The target is a bleomycin resistance protein from Pseudomonadota, a member of a family that protects bacteria by sequestering the antibiotic.

Target sequence: MPTVPSRSIAQTVAFYRRLGFVGDAHPHDAGYAILQRGDVELHFFAHPNLDPAACYAGCYIRVGDADALHAAMNVATLPALGIPRLDPVGDKPWGMREFAIVDESGNLIRIGQVIASG

The binder is an antibody Fv with these starting sequences: VH: QVQLVQSGAEVKKPGSSVKVSCKASGGYFELYRFSWVRQAPGQGLEYLGEVSPILRRINYNKKFKGRVTITADKSTSTAYMELSSLRSEDTAVYYCARGGYYDDYPGDYKEYWGQGTMVTVSS VL: DVVMTQSPLSLPVTLGQPASISCRSSQSFNEYAARMFLNWFQQRPGQSPRRLIYKLSNLDSGVPDRFSGSGSGTDFTLKISRVEAEDVGVYYCMQHENSPPTFGQGTKLEIK

In silico complex, binder last:
Amino acid sequence: MPTVPSRSIAQTVAFYRRLGFVGDAHPHDAGYAILQRGDVELHFFAHPNLDPAACYAGCYIRVGDADALHAAMNVATLPALGIPRLDPVGDKPWGMREFAIVDESGNLIRIGQVIASG
Amino acid sequence: QVQLVQSGAEVKKPGSSVKVSCKASGGYFELYRFSWVRQAPGQGLEYLGEVSPILRRINYNKKFKGRVTITADKSTSTAYMELSSLRSEDTAVYYCARGGYYDDYPGDYKEYWGQGTMVTVSS
Amino acid sequence: DVVMTQSPLSLPVTLGQPASISCRSSQSFNEYAARMFLNWFQQRPGQSPRRLIYKLSNLDSGVPDRFSGSGSGTDFTLKISRVEAEDVGVYYCMQHENSPPTFGQGTKLEIK
Repeated sequence: MPTVPSRSIAQTVAFYRRLGFVGDAHPHDAGYAILQRGDVELHFFAHPNLDPAACYAGCYIRVGDADALHAAMNVATLPALGIPRLDPVGDKPWGMREFAIVDESGNLIRIGQVIASG
Repeated sequence: QVQLVQSGAEVKKPGSSVKVSCKASGGYFELYRFSWVRQAPGQGLEYLGEVSPILRRINYNKKFKGRVTITADKSTSTAYMELSSLRSEDTAVYYCARGGYYDDYPGDYKEYWGQGTMVTVSS
Repeated sequence: DVVMTQSPLSLPVTLGQPASISCRSSQSFNEYAARMFLNWFQQRPGQSPRRLIYKLSNLDSGVPDRFSGSGSGTDFTLKISRVEAEDVGVYYCMQHENSPPTFGQGTKLEIK
């Protein structure tokens, strides 16, 4: 499971709930959170000194339908620039149809679907 | 083959500026962060800053803010670092390095280093 | 800035014998941060630095399995199980949890 830092577990939970994720801080570890949306699962650990502008963390998540997921997340009307943001979905030269989320902690969450060759 | 080729050695006077280039081949330029690290003669490694095209983010070591400018040009696959108001203690080899963000595809998590650029600041 | 303190600074080793390099951070890393943000580098004479280990204990591509990394909290260790002639060089630990990323002062490994 992808595990990335969070400068505030409570703020991270709130942010991802806007994107349709469900979950909360771990019942036995308030410095850890597990968030799920369909097949996407993300884990977060507390890093209160994290500067979002200097965050080096991220992950890549494969999905069956990047367009559908992007459309559902776009209802949250996140900015298209800055931190946080939701980038547009599109075909990439590395063979993926993908989009990215930059969350409030500065993590780069790339979400993509393999472009079928045939 | 991933390759980072830096511009040639420079001799500079105090108070001037130097701009070092780092041309990357292989992979998809925008996927990676390009970091700048320097090494004074006989000394250790010191981070200057980095550029991440995909994040649209530039970070600087605050020790050098106001003197370091880092940019990237996707059309030429080249990262740049400019250091202004040069002092004799800025004499060092300047390295660029390319790194990824994840272990997972797509994106190469491997780290590659340029050959280094010697910058000598003397009066 | 987070200070990374290495010991020893000079490490003469007999070929075929083990070597161990210590790195201590001025701030504690929680159990997840070390596995994300602690790296080790090697710089052979006359060459650019090379990352050996990333995320505390993962060997980078092409790095022999005689190298290993471990640690927690403030204390981290790079081990070489059997030193070979090609291992001569300077070794640096590095953290990038806190901005700016910082390196240890280096440990020079030599064959005695």

The site spans a set of strands, including target F45, Y60, R62, M96, L108 and R110, and the loops around them, which carry H47, the stretch from P52 to A57, R85, D87, P93 and W94. Binder residues are marked HC (heavy chain) or LC (light chain) and numbered sequentially along each chain, not by an antibody scheme. Every structure and outcome here is computed from a model of the complex, and none is measured. The baseline is the best design so far, initially the starting Fv.

The first design combines LC E97R with LC N98F, and the calculation strongly disfavors it. In the baseline, LC E97 in CDR-L3 hydrogen bonds to target H47 and rests against it, while LC N98 only grazes target H47 and N49. The variant cannot be placed reliably, so its contacts are unknown. Reversing the charge beside the histidine may be costly, but so may the added ring. Neither mutation is kept.

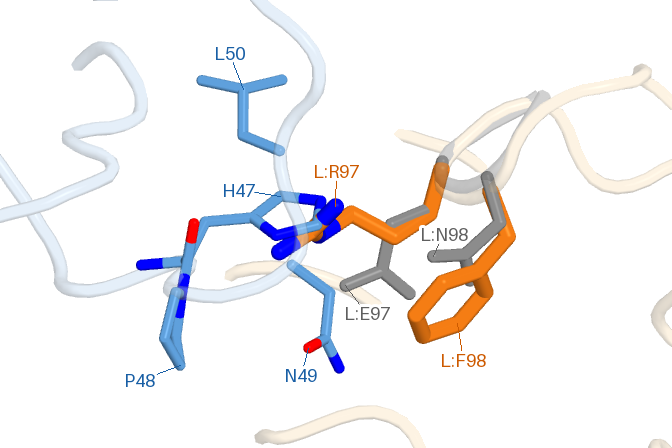
LC E97R and LC N98F, laid onto the earlier design's pose, with old side chains in gray, new ones in orange and target H47, P48, N49 and L50 in blue. Each close-up shows one of several predicted models, with close polar atoms joined by dashes; some don't hold up in repeat predictions, and the text doesn't count them.

HC Y28P, in CDR-H1, is predicted to weaken binding. The tyrosine lies against target P93 and W94 and hydrogen bonds to the P93 backbone. Proline retains only the contact with target W94. It has neither the reach nor a hydrogen bond donor, which probably explains the loss, and the tyrosine stays.

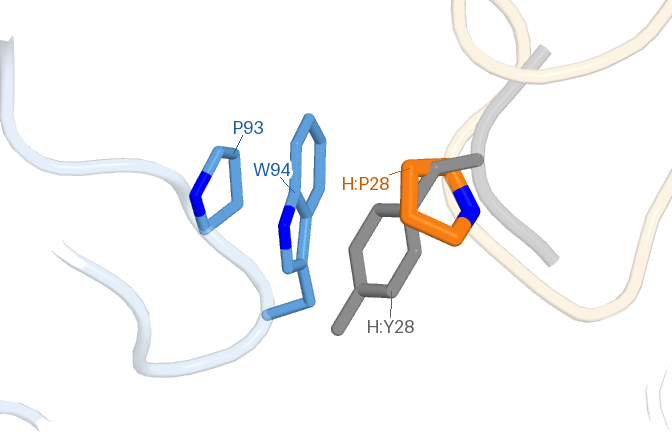
HC Y28P beside target P93 and W94.

With HC P106W and LC Y32F together, the modelled interface deteriorates. In CDR-H3, tryptophan meets the same target residues as the proline did: Y60, W94 and M96. In CDR-L1, phenylalanine likewise keeps the tyrosine's packing against target Y32 and F45. These unchanged contacts do not explain the result, and both mutations are dropped.

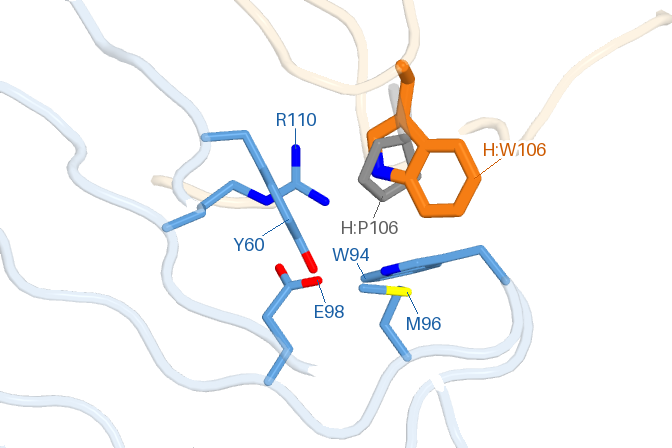
HC P106W among target Y60, W94, M96, E98 and R110.

The pair HC D104V and LC S99Y is favored by the calculation. HC D104 only brushes target Y60, and the valine has no persistent partner. LC S99 scarcely reaches target A54, whereas the tyrosine packs against it. HC Y102 also gains contact with target Y56, although HC Y47 loses its hydrogen bond to that residue, LC H96 loses its packing there, and HC I54 leaves target R110. Covering the alanine's methyl group with a ring may help, as may removing a little-used charge, but the two effects cannot be separated. Both mutations enter the baseline.

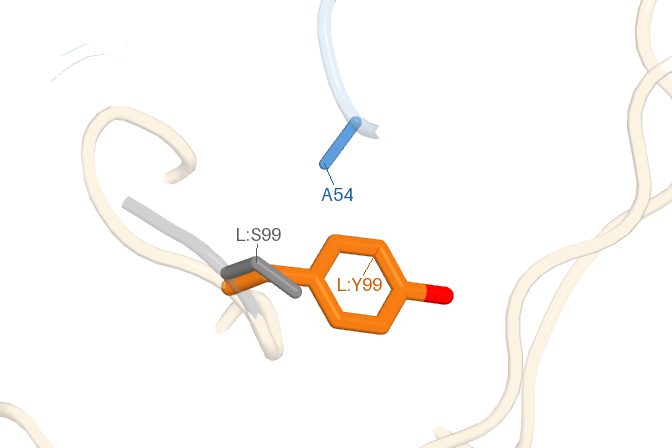
LC S99Y next to target A54.

HC R56L with LC A33F is predicted to weaken binding greatly. In the baseline, HC R56 in CDR-H2 forms a salt bridge with target D87 despite lying near the positive target R85, and LC A33 makes only glancing contact with target F45. The model gives no dependable arrangement for the variant. Leucine cannot form the salt bridge, and phenylalanine might crowd its surroundings, but neither explanation can be checked. The baseline stands.

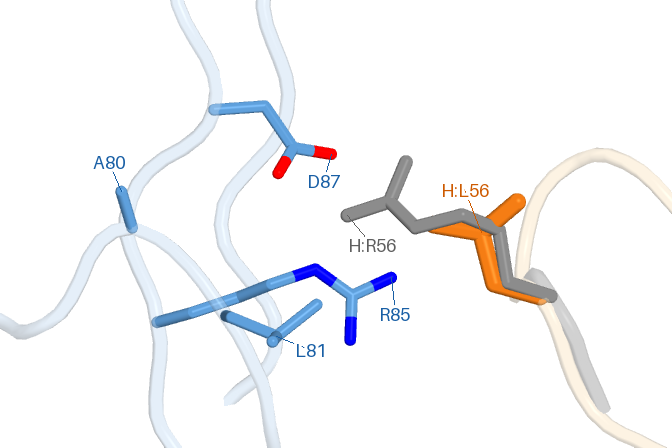
HC R56L with target A80, L81, R85 and D87.

HC I54L leaves predicted binding about the same. Both isomers pack against target L108 from CDR-H2, and leucine also reaches target R110. Elsewhere, HC Y102 loses contact with target A57 and LC F37 with target H47. The position appears to accept either aliphatic shape, and the baseline keeps isoleucine.

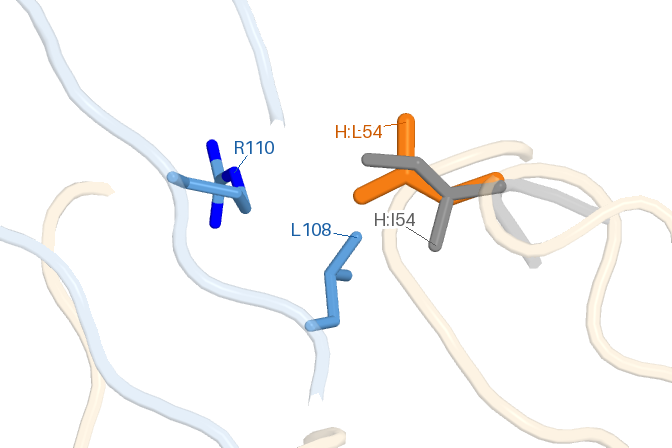
HC I54L beside target L108 and R110.

The calculation disfavors the single mutation HC R56E. The salt bridge to target D87 disappears, and glutamate only skims target L81 and R85, without pairing with that arginine. New hydrogen bonds link the HC I54 backbone to target R85 and HC R57 to the target P52 backbone, while HC Y102 comes off target Y56. Pairing with the aspartate seems to be worth more than relieving the nearby like charge, so HC R56 is retained.

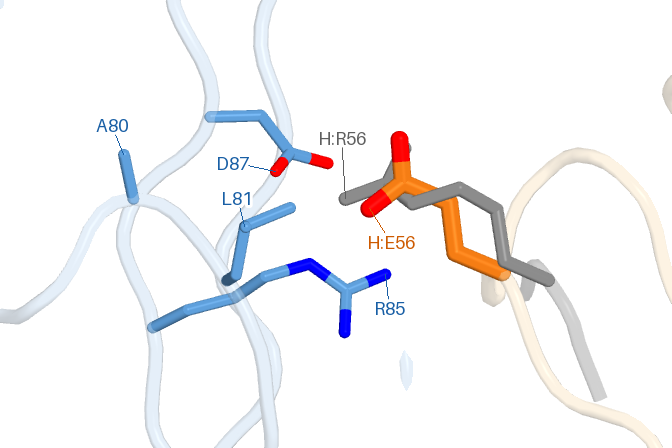
HC R56E near target A80, L81, R85 and D87.

Next come HC G107F and LC E97D, and the modelled interface improves. Where glycine has no lasting contact, phenylalanine packs against target W94, whose broad indole suits an aromatic partner. The shorter acid at LC 97 preserves both the hydrogen bond and the packing with target H47. HC R57 gains hydrogen bonds to the backbone of target P52 and G106, and HC Y102 forms a backbone-to-backbone hydrogen bond with target Y56. Contacts of HC Y102 with target A57 and of LC F37 with target H47 are lost. The new ring is a plausible contributor, though neither mutation is tested alone. Both are carried forward.

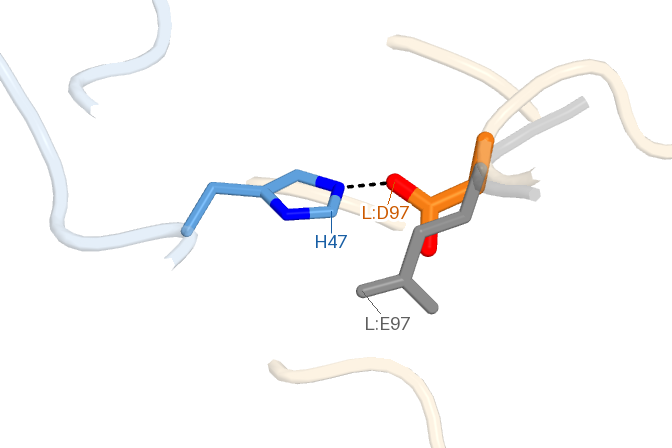
LC E97D next to target H47.

HC Y101D, in CDR-H3, is predicted to strengthen binding. Aspartate packs against target Y56 just as tyrosine does, and the only other change is that HC E30 loses contact with target W94. The contacts do not account for the gain, although a short polar side chain might suit the shape of the loop. This design becomes the baseline.

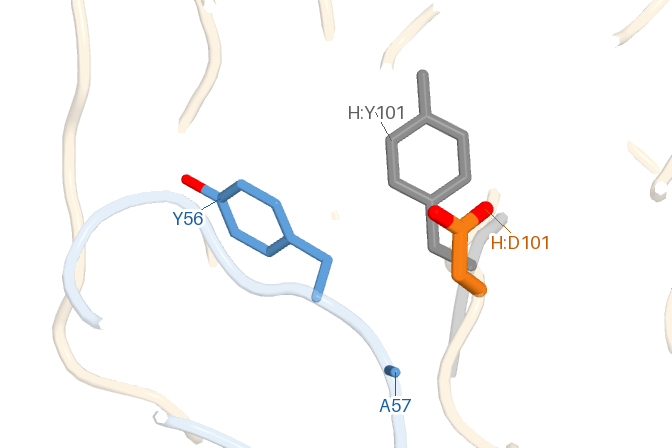
HC Y101D beside target Y56 and A57.

With HC P106G, the modelled interface deteriorates sharply. Proline rests on target W94 in this baseline, whereas glycine makes only a faint contact with target Y60. HC E30 returns to target W94, but HC Y102 loses both its packing and its backbone hydrogen bond with target Y56, and the HC I54 backbone releases target R85. These wider losses suggest that the rigid proline helps hold CDR-H3 in position, a job flexible glycine would do poorly. The proline stays.

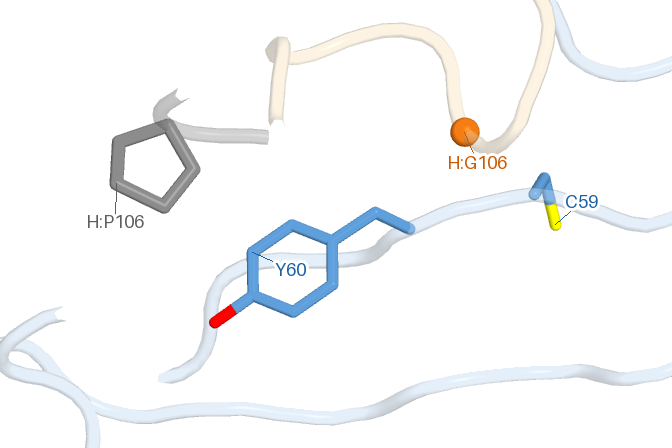
HC P106G near target C59 and Y60, with the old binder laid onto the new pose.

HC E50W, in CDR-H2, is disfavored by the calculation. Glutamate both hydrogen bonds to target Y56 and packs against it, while tryptophan covers target A54 and Y56 without that bond. Target Y56 also loses its hydrogen bonds with HC N59 and the HC Y102 backbone, though it gains one with LC H96. HC R57 shifts from target Y56 to I83, close to the like charge of R85. The bulky ring probably disturbs the polar network around the tyrosine, and it is not adopted.

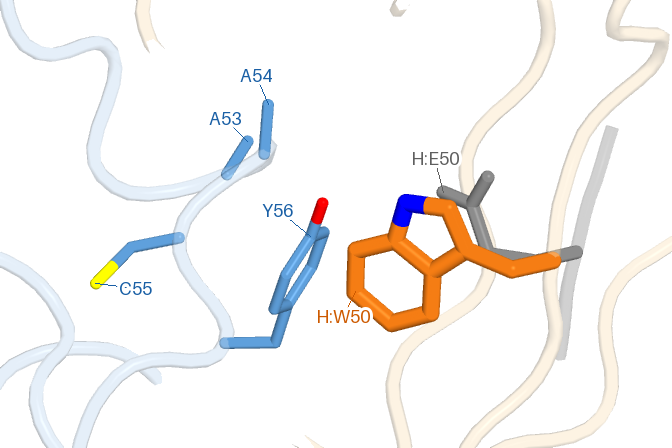
HC E50W with target A53, A54, C55 and Y56.

Combining HC Y28W with HC D101M is predicted to weaken binding by a wide margin. Each new side chain keeps its predecessor's partners, target P93 and W94 for the first and target Y56 for the second. Around them, HC R57 loses its packing on target Y56, HC Y102 its backbone bond to that residue, and HC D103 its contact with target Y60. HC E30 gains contact with target W94, and LC Y99 with target Y56. A shift in CDR-H3 may be involved, but the loss cannot be assigned to either mutation, and both are discarded.

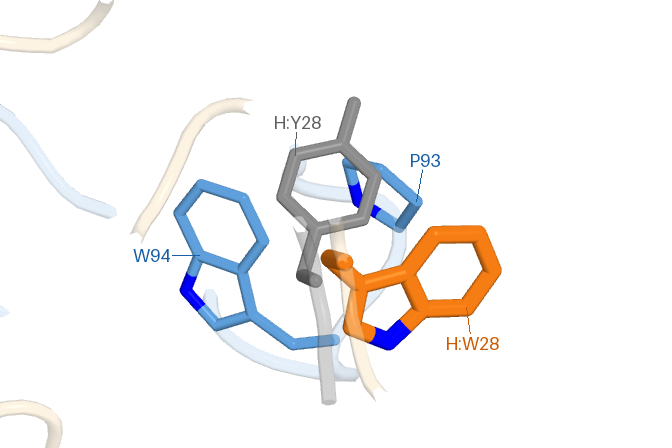
HC Y28W beside target P93 and W94.

The modelled interface deteriorates when HC V104T accompanies LC Y32A. Threonine, like valine, hardly reaches target R110. Alanine at LC 32 keeps contact with target F45 but gives up target Y32. The HC I54 backbone also loses its bond to target R85, while HC E30 picks up target W94. Lost aromatic packing is a reasonable explanation, though the threonine may contribute too. The baseline is unchanged.

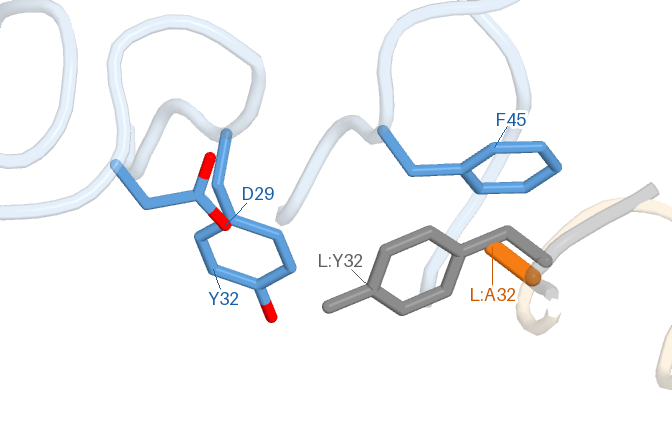
LC Y32A with target D29, Y32 and F45.

HC R57N and HC N59H, both in CDR-H2, are heavily disfavored by the calculation. In the baseline, HC R57 hydrogen bonds to the backbone of target P52 and C55 and lies against A53 and Y56, while HC N59 bonds to the target A53 backbone and to Y56. The new asparagine bonds only to the target A53 backbone, and histidine bonds to target D51 and packs against A53 and A54. HC D103 gains a bond to the target Y60 backbone, and HC Y102 leaves target G58. The original pair probably fits this loop better, since a long arginine can bridge several carbonyls, and it is retained.

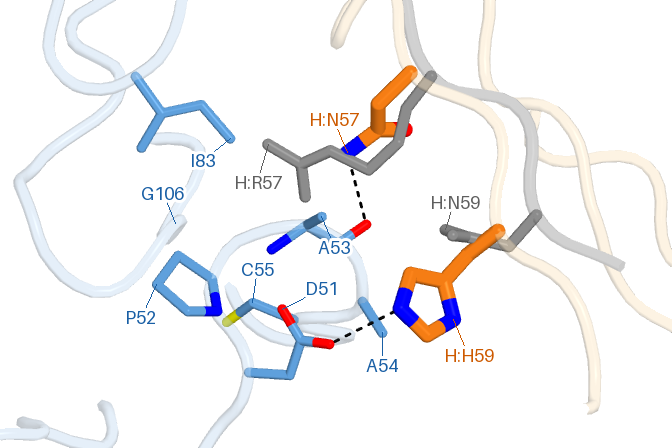
HC R57N and HC N59H along target D51 to C55, with target I83 and G106 also drawn.

For HC G99K with HC D101Y, the prediction is much weaker binding. Neither glycine nor lysine at HC 99 has a stable target contact. The restored tyrosine touches target L108 as well as Y56, and HC E30, HC I54 and HC V104 gain packing on target W94, R110 and C59, respectively. However, HC E50 and the HC Y102 backbone lose their hydrogen bonds to target Y56, as does the HC I54 backbone to target R85. Undoing the favored HC Y101D probably costs something, and lysine may distort the base of the loop, but their shares are unknown. Neither is kept.

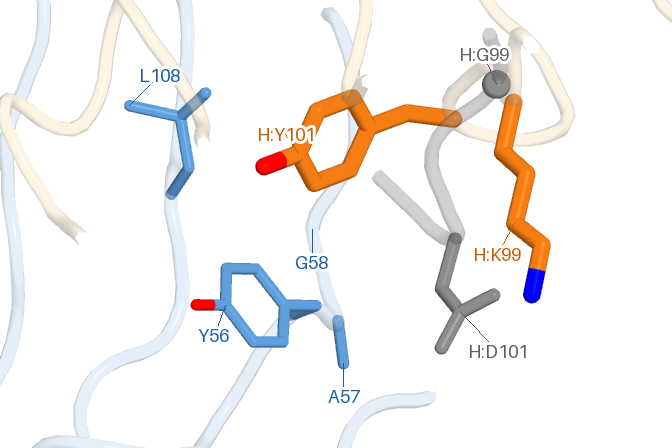
HC D101Y and HC G99K with target Y56, A57, G58 and L108.

The best design overall is the baseline reached with HC Y101D, which also carries HC D104V, HC G107F, LC E97D and LC S99Y. It is predicted to bind far better than the starting Fv, and its interface is modelled with confidence.

Final sequences: VH: QVQLVQSGAEVKKPGSSVKVSCKASGGYFELYRFSWVRQAPGQGLEYLGEVSPILRRINYNKKFKGRVTITADKSTSTAYMELSSLRSEDTAVYYCARGGDYDVYPFDYKEYWGQGTMVTVSS VL: DVVMTQSPLSLPVTLGQPASISCRSSQSFNEYAARMFLNWFQQRPGQSPRRLIYKLSNLDSGVPDRFSGSGSGTDFTLKISRVEAEDVGVYYCMQHDNYPPTFGQGTKLEIK

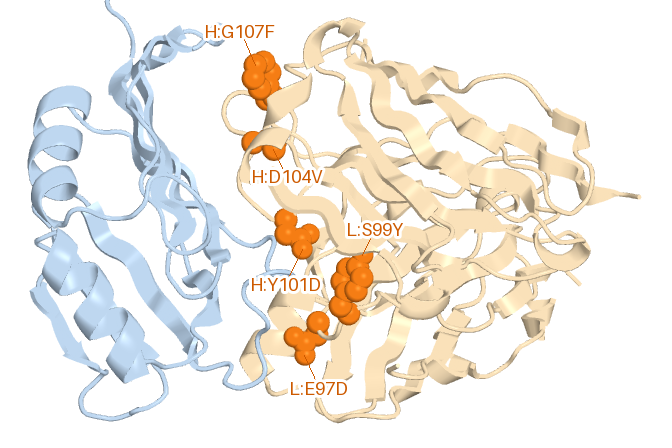
The final complex, with the target in pale blue, the binder in pale orange and side chains that differ from the start as orange spheres.

The predictions favor a binder that surrounds target Y56 with hydrogen bonds as well as packing. HC E50, HC N59 and the HC Y102 backbone supply those bonds, HC R57 holds the adjoining target backbone, and aspartate is preferred to tyrosine at HC 101. At target P93 and W94, the favored side chains are rings: tyrosine at HC 28, proline at HC 106 and, tested only alongside another mutation, phenylalanine at HC 107. Arginine at HC 56 pairs with target D87, and either isoleucine or leucine at HC 54 covers target L108. On the light chain, the favored designs have an aromatic LC 32 against target Y32 and F45, an acidic LC 97 at target H47 and a tyrosine at LC 99 over target A54, although all of this light chain evidence comes from paired mutations.

The calculation argues against proline at HC 28, tryptophan at HC 50, an acid at HC 56 and glycine at HC 106. More broadly, it suggests that extra packing is a poor trade when it costs the hydrogen bonds around target Y56.